# A helical minibinder against a DUF371 protein

Charged side chains, exposed aromatic rings and loop backbone sit close together at this site on a DUF371 domain-containing protein from Methanomicrobiales. A binder has to cover the greasy surfaces while offering partners to the polar groups it takes out of water. Every structure and outcome here is a computer prediction, not an experimental finding.

Target sequence: MGIIRAEERVICYGHPNVRAEHKSTFEITCEENLSVKGTCIIGVSADKGAAGLSDIFRKTLCNDGAVLKTRLSVGNMTHTILSDGSGAFTLSHPTDLVWRRSTFVCPRTIGIYSDTVANKIPDGIISLLKDGAEMIVDLEVSFNPEVQSPSVLLPEGFFHTVEGCRCPSHKE

Starting binder, 82 residues: GEEEEEEEELEEIEDELYDLLGFIRMAMRSVQGLGMQGEDSEKLQKFWKELKKLQKSVEKMLKAVQKKRKIAKKIKKAIKKQ

The two are predicted to dock like this:
């Protein structure tokens, strides 16, 4: 009886074409290439995507009422992001991790209701990422199965908006 | 054109609604953290329910704005193809 917690670490890098202008999401990808059209992508060459997260992490995150804490560390700068997990998550994309301000879920989605998306990441962090700096992404998920969570009201078609899944491809 | 200005205004409204939703979700996470079994659990449960009503209202407005944006984009695309 108690809170279930799990942790993960994703290591990735910035890229000269990081724009961080997207208003709805931010994304981290295992892909090395980034075009200026990928305005949601802030990290490339990641060591894992959603499918690479450990079994305990994915099982904990895939619950309505789970809370995901994300800490971005670049040089001496950090930024902490709160978002939610969801029972609708599949966490099945081999290369990508996406946080969304909406409730849209696709295989990339690891956080919904995110309090930060690409255009809200501190400028100091974005400047370092444009120089190709290493970014450490520490993920902490917590879930209390004893607390009634009303997130179950979210999964119906209302929560699947198109905007979040349409982030431009980084391959162009 | 008027179609481009209308879509731009709808996009700004959508962004503002998402900001409002973010603040509501932050408040709800705080209420969850205080626990519903602590002192004055009845007031916390009531406060959570009121926040949930606000969340639903904002999400309904978001849905309406997103539907309008889809229509505006279709009209804009059709005009440019002529």
């Amino acid at each position: 009886m108690g809170i279930i917690r799990a942790e993960e670490r994703v290591i990735c890098y910035g890229h000269p074409n990081v724009r961080a202008e997207h208003k709805s999401t931010f994304e981290i990808t295992c892909e090395e290439n980034l075009s200026v059209k990928g305005t949601c992508i802030i990290g490339v060459s990641a060591d894992k995507g959603a499918a690479g997260l450990s079994d305990i992490f994915r099982k904990t995150l895939c619950n309505d009422g789970a809370v995901l804490k994300t800490r971005l560390s670049v040089g001496n700068m950090t930024h902490t992001i709160l978002s939610d997990g969801s029972g609708a998550f599949t966490l099945s994309h081999p290369t990508d991790l996406v946080w969304r301000r909406s409730t849209f879920v696709c295989p990339r989605t690891i956080g919904i209701y995110s309090d930060t998306v690409a255009n809200k990441i501190p400028d100091g962090i974005i400047s370092l990422l444009k120089d190709g700096a290493e970014m450490i992404v520490d993920l902490e998920v917590s879930f209390n199965p004893e607390v009634q969570s009303p997130s179950v009201l979210l999964p119906e078609g209302f929560f699947h908006t198109v905007e979040g899944c349409r982030c431009p491809s980084h391959k162009e | 054109g008027e179609e481009e200005e209308e879509e731009e205004e709808l996009e700004e409204i959508e962004d503002e609604l998402y900001d409002l939703l973010g603040f509501i979700r932050m408040a709800m996470r705080s209420v969850q953290g205080l626990g519903m079994q602590g002192e004055d659990s009845e007031k916390l449960q009531k406060f959570w329910k009121e926040l949930k009503k606000l969340q639903k209202s904002v999400e309904k407005m978001l849905k309406a704005v997103q539907k309008k944006r889809k229509i505006a984009k279709k009209i804009k695309k059709a005009i440019k193809k002529q």

The binder meets the target with two helices. Each step edits the parent, the best design so far, and is compared with it.

## Around the target's Y113 and D84

Step 1 changes E to K at position 59 in helix 2, where the glutamate hydrogen-bonds to target Y113 and packs against F158. The variant ranks worse than the parent and has no reliable pose. Lysine cannot accept a hydrogen bond, which may cost it the link to the tyrosine.

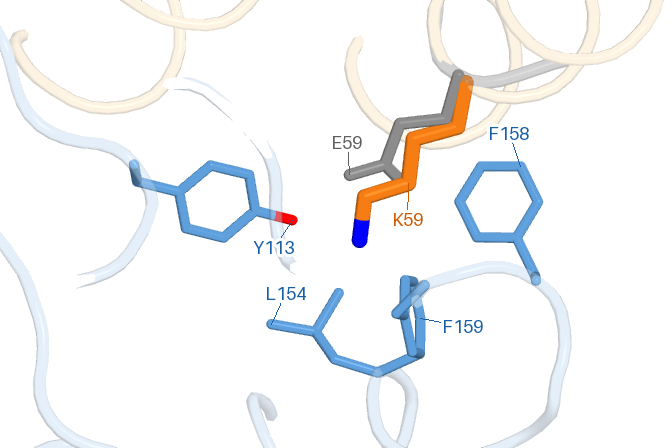
E to K at position 59, overlaid on the parent's pose near target Y113 and F158, with the old side chain gray, the new one orange and target residues blue. These views use one predicted model apiece and draw its polar contacts as dashes; some don't hold up in repeat predictions, and the text doesn't count them.

Step 2 swaps R to Y at position 29 in helix 1. This arginine forms a salt bridge with target D84, hydrogen-bonds to the Y113 backbone and lies against L82 and S83. The design underperforms in silico. In a shifted pose, the tyrosine rests on target V67 and binder E59 gains packing on Y113, apparently too little to replace the arginine's polar bonds.

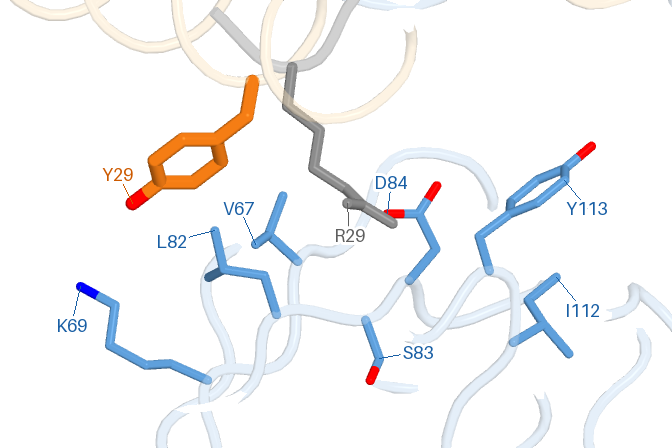
R to Y at position 29, with target V67, L82, D84 and Y113.

Step 3 takes the same arginine, D84's partner, from R to E at position 29. It scores far below the parent, and its placement is uncertain. Acid facing acid probably turns attraction into repulsion.

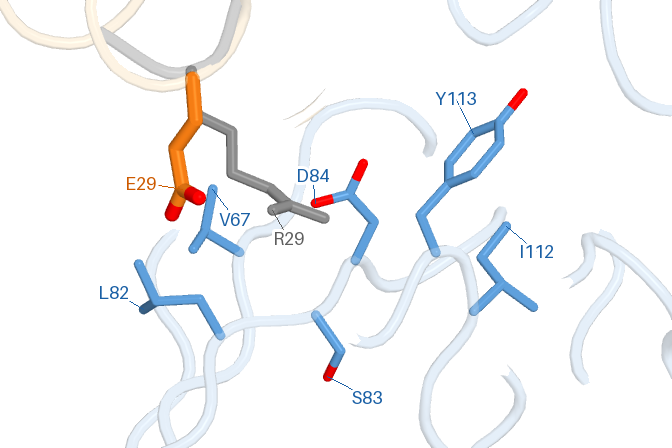
R to E at position 29, overlaid on the parent's pose near target D84 and Y113.

## The target's K23 and P150

Step 4 pairs E to F at position 11 with K to R at position 52. Binder E11 makes a salt bridge with target K23, and binder K52 hydrogen-bonds to the backbone of P150. The pair ranks worse, with no dependable pose. Losing the salt bridge is a plausible cause, though neither edit is tested alone.

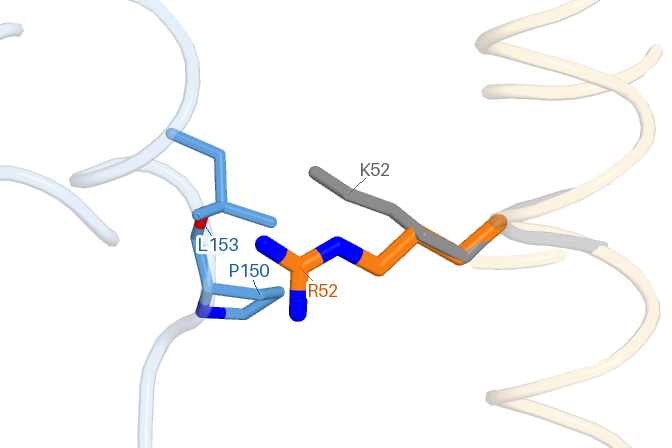
K to R at position 52, overlaid on the parent's pose beside target P150 and L153.

## The middle of helix 1 and its neighbors

Step 5 is R to W at position 25, where the arginine pairs with target D84 and packs on Y113. This variant falls far below the parent and finds no clear placement. The bulky, neutral ring cannot keep the salt bridge and may also fit poorly.

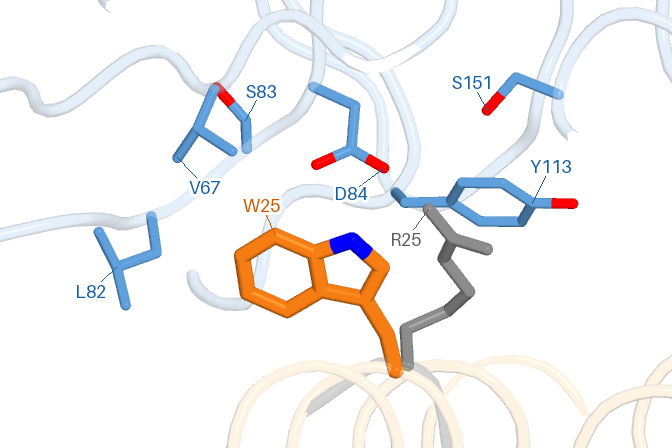
R to W at position 25, overlaid on the parent's pose near target D84 and Y113.

Step 6 combines R to W at position 25 with D to Y at position 19, whose aspartate forms a salt bridge with target K120. The design underperforms by a wide margin in silico, again without a trustworthy pose. Tryptophan alone causes a large drop, so this says little about position 19.

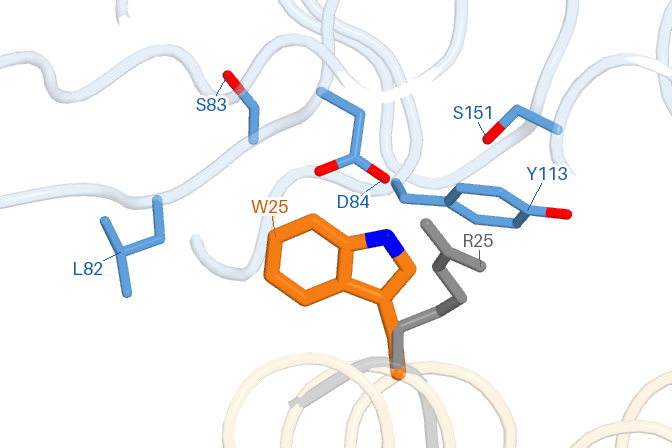
R to W at position 25, overlaid on the parent's pose with target L82, D84 and Y113.

Step 7 makes four edits: E to M at position 11, R to E at position 25, and K to E at positions 60 and 70. The first two remove the partners of target K23 and D84, while binder K60 only grazes F158 and K70 has no lasting contact. The variant ranks far worse, and its pose is unresolved. An acid near D84 is a likely problem, but any of the edits could contribute.

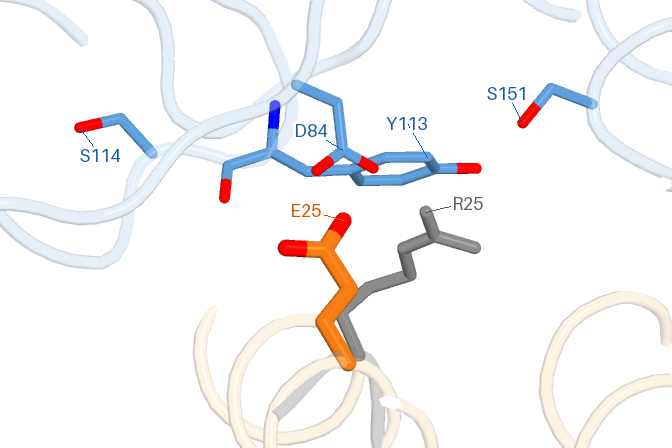
R to E at position 25, overlaid on the parent's pose near target D84 and Y113.

Step 8 brings D to Q at position 19, R to P at position 29, Q to L at position 32 and Q to N at position 66. Binder D19 and R29 pair with target K120 and D84 respectively; binder Q32 brushes G65 and S149, and Q66 brushes T161. The result scores far below the parent, with no credible pose. Lost salt bridges and a helix-disrupting proline could both be responsible.

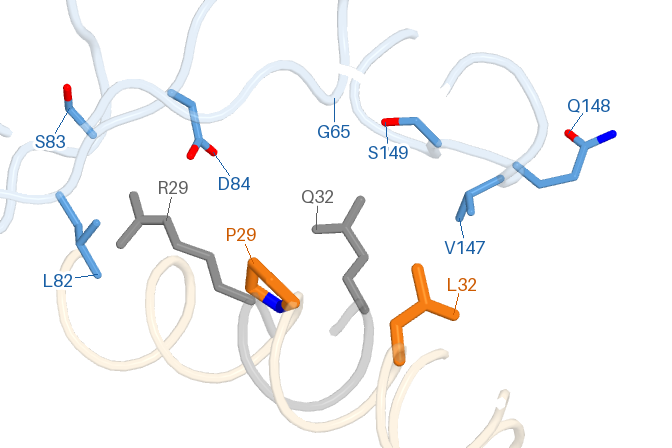
R to P at position 29 and Q to L at position 32, overlaid on the parent's pose near target G65, D84 and S149.

## The target's R101 loop and F158 helix

Step 9 joins D to E at position 15 with Y to Q at position 18. The aspartate bridges target K23 and R101, and the tyrosine lies on R101 and S102. This design ranks worse and cannot be placed with confidence. The charge is preserved, so the acid's extra length or the missing ring may be the cause.

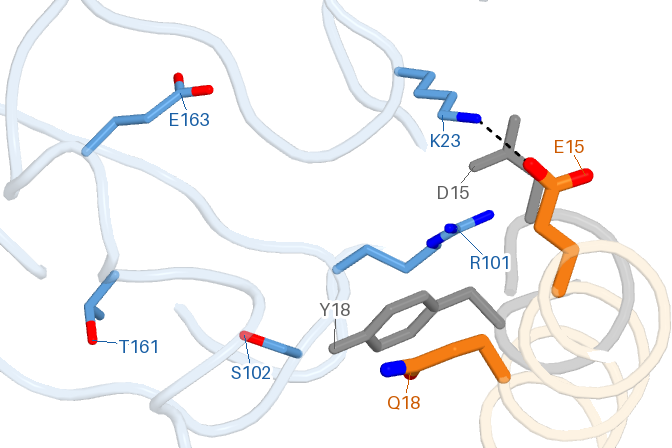
Y to Q at position 18 and D to E at position 15, with target K23, R101 and S102.

Step 10 tries Y to F at position 18, over target R101 and S102, with E to K at position 59, the hydrogen-bond partner of target Y113. It underperforms in silico, and the pose is uncertain. The lysine edit already ranks worse alone, leaving the value of Y18's hydroxyl unknown.

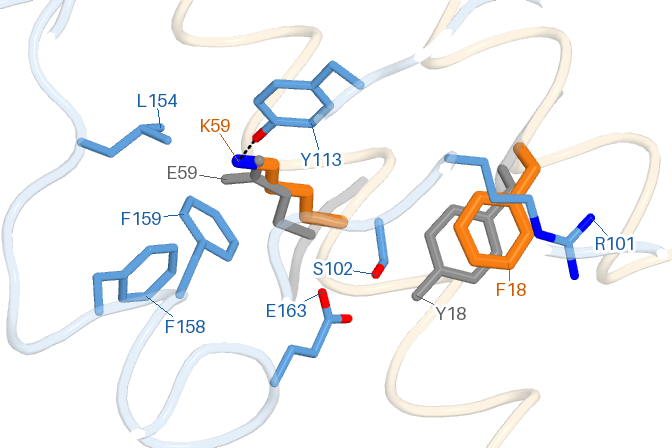
Y to F at position 18 and E to K at position 59, with target R101, S102, Y113 and F158.

Step 11 makes E to Y at position 59 and K to A at position 63. Both old residues pack on target F158, and the glutamate also bonds to Y113. The variant scores far below the parent, with no settled pose. Replacing the carboxylate and trimming the cover over F158 may each contribute.

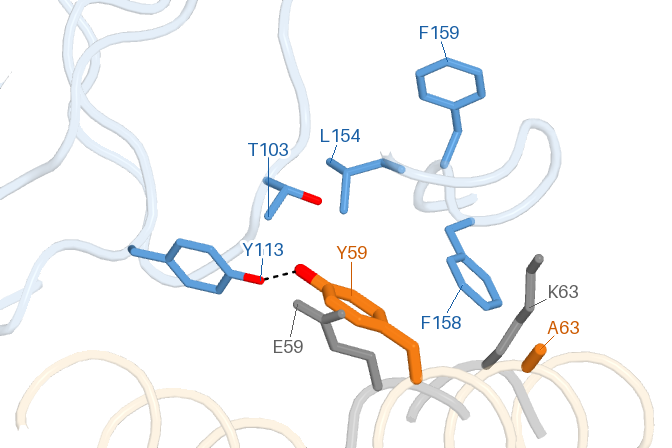
E to Y at position 59 and K to A at position 63, with target Y113, F158 and F159.

## The helix 1 face near the target's D115

Step 12 changes M to N at position 26, where methionine makes no consistent target contact. The design ranks far better and becomes the parent. The pose shifts, and the asparagine packs against target D115 and hydrogen-bonds to it. Its amide probably suits this acid because it offers a donor that the greasy methionine lacks.

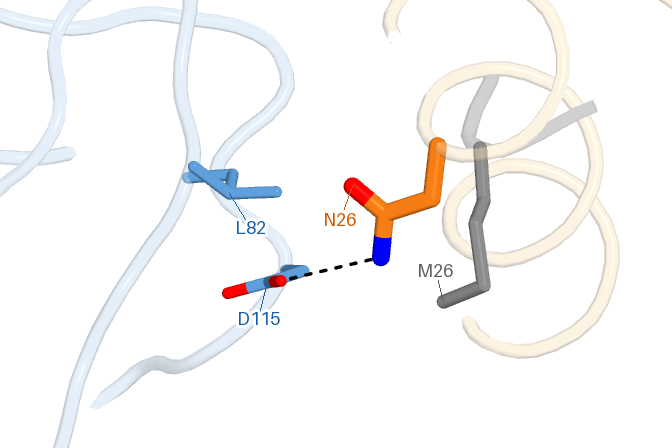
M to N at position 26, with target L82 and D115.

Step 13 applies Y to F at position 18, L to F at position 21, R to E at position 25 and N to T at position 26. Binder Y18 covers target R101 and S102, L21 and R25 pack on Y113, R25 pairs with D84, and N26 bonds to D115. The variant scores far below the new parent and lacks a reliable pose. As in step 7, an acid near D84 is suspect, but its effect is not isolated.

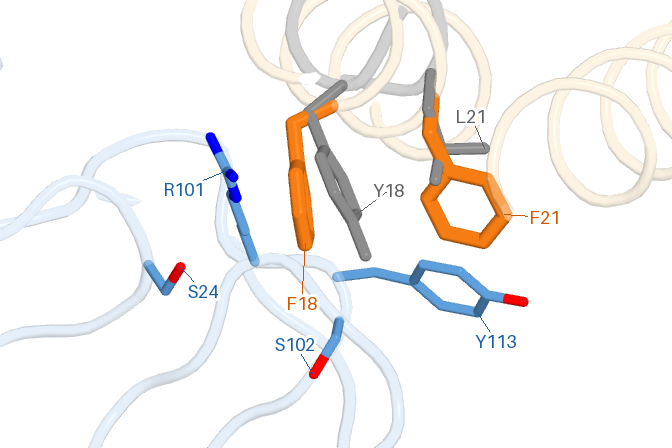
Y to F at position 18 and L to F at position 21, overlaid on the parent's pose near target R101, S102 and Y113.

## From the target's D84 to its V147–P150 loop

Step 14 couples R to K at position 25 with K to Y at position 52. The arginine contacts target D84 and Y113, while in this parent the lysine has no stable contact. The pair outperforms the parent in silico and is carried forward. Binder K25 keeps the salt bridge and packing, and Y52 settles on target P150, a natural partner for an aromatic ring. As the pose shifts, binder R29 gains a hydrogen bond to the L82 backbone and E59 packs on Y113. The gain may come from either edit or both.

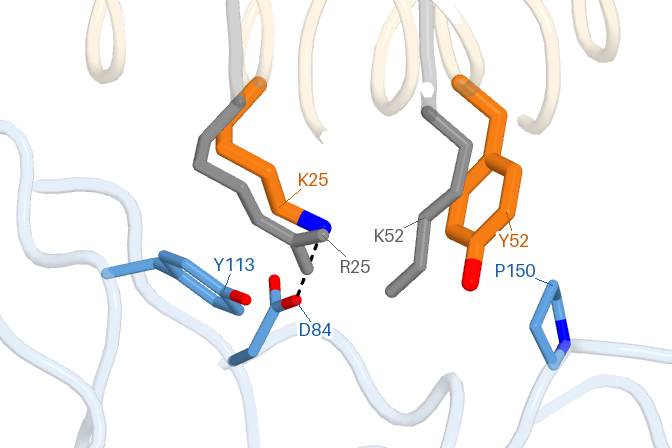
R to K at position 25 and K to Y at position 52, with target D84, Y113 and P150.

Step 15 introduces E to K at position 8, Q to R at position 32, G to Q at position 35 and K to I at position 70. Binder Q32 skims target G65 and V67, and the others make no persistent contact. The design scores above the parent, and all four edits are kept. Binder R32 now packs on target V147 and I70 on F158, while K8 and Q35 still lack steady contacts. The pose shifts, bringing binder M36 onto target I3 and costing R29 its bond to the L82 backbone. Wider nonpolar coverage may explain the gain, though no single edit can be credited.

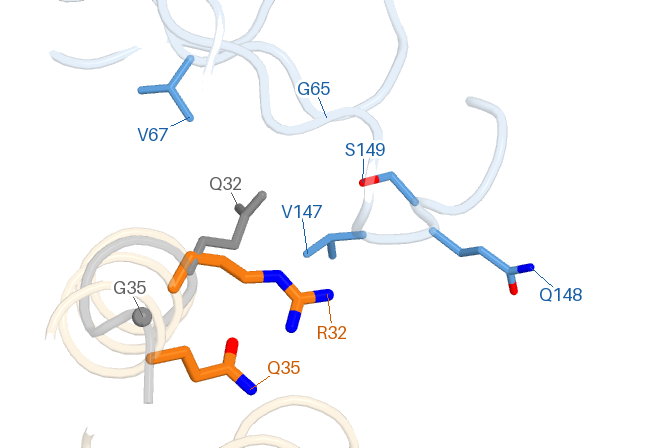
Q to R at position 32 and G to Q at position 35, with target G65, V67 and V147.

## What the target wants

The best design comes from step 15 and includes the edits from steps 12 and 14. It ranks far better than the start, and its interface is predicted with confidence.

Final binder: GEEEEEEKELEEIEDELYDLLGFIKNAMRSVRGLQMQGEDSEKLQKFWKELYKLQKSVEKMLKAVQKKRIIAKKIKKAIKKQ

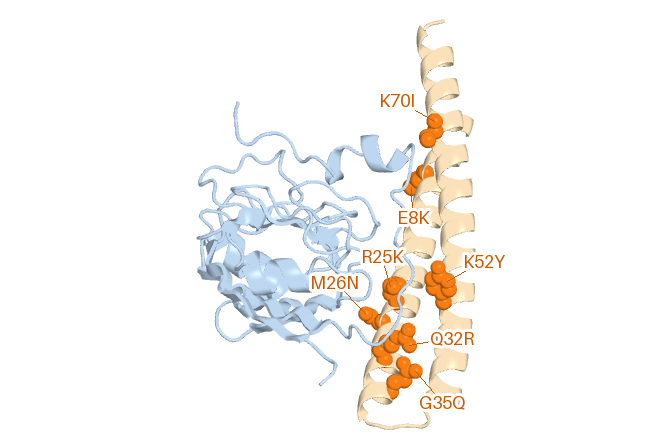
The final complex, with the target pale blue, the binder pale orange and side chains that differ from the start as orange spheres.

The predictions favor a polar center on helix 1: arginine or lysine at 25 and arginine at 29 for target D84, and asparagine at 26 for target D115, the clearest single gain. Target Y113 is held by packing from binder L21, K25 and E59 and by hydrogen bonds from R29, Q55 and E59. Binder acids E11, D15 and D19 meet target K23, R101 and K120, while binder Y18 covers R101 and S102, although these positions are only ever edited in combination.

At the edges, the favored design lays rings or long side chains on nonpolar surface: binder W48 and Y52 on target P150, R32 on V147, M36 on I3, and Q66 and I70 on F158. The predictions argue against acids facing D84, tryptophan at 25, tyrosine or proline at 29, and lysine at 59. Extra packing looks most useful where it leaves the existing salt bridges intact.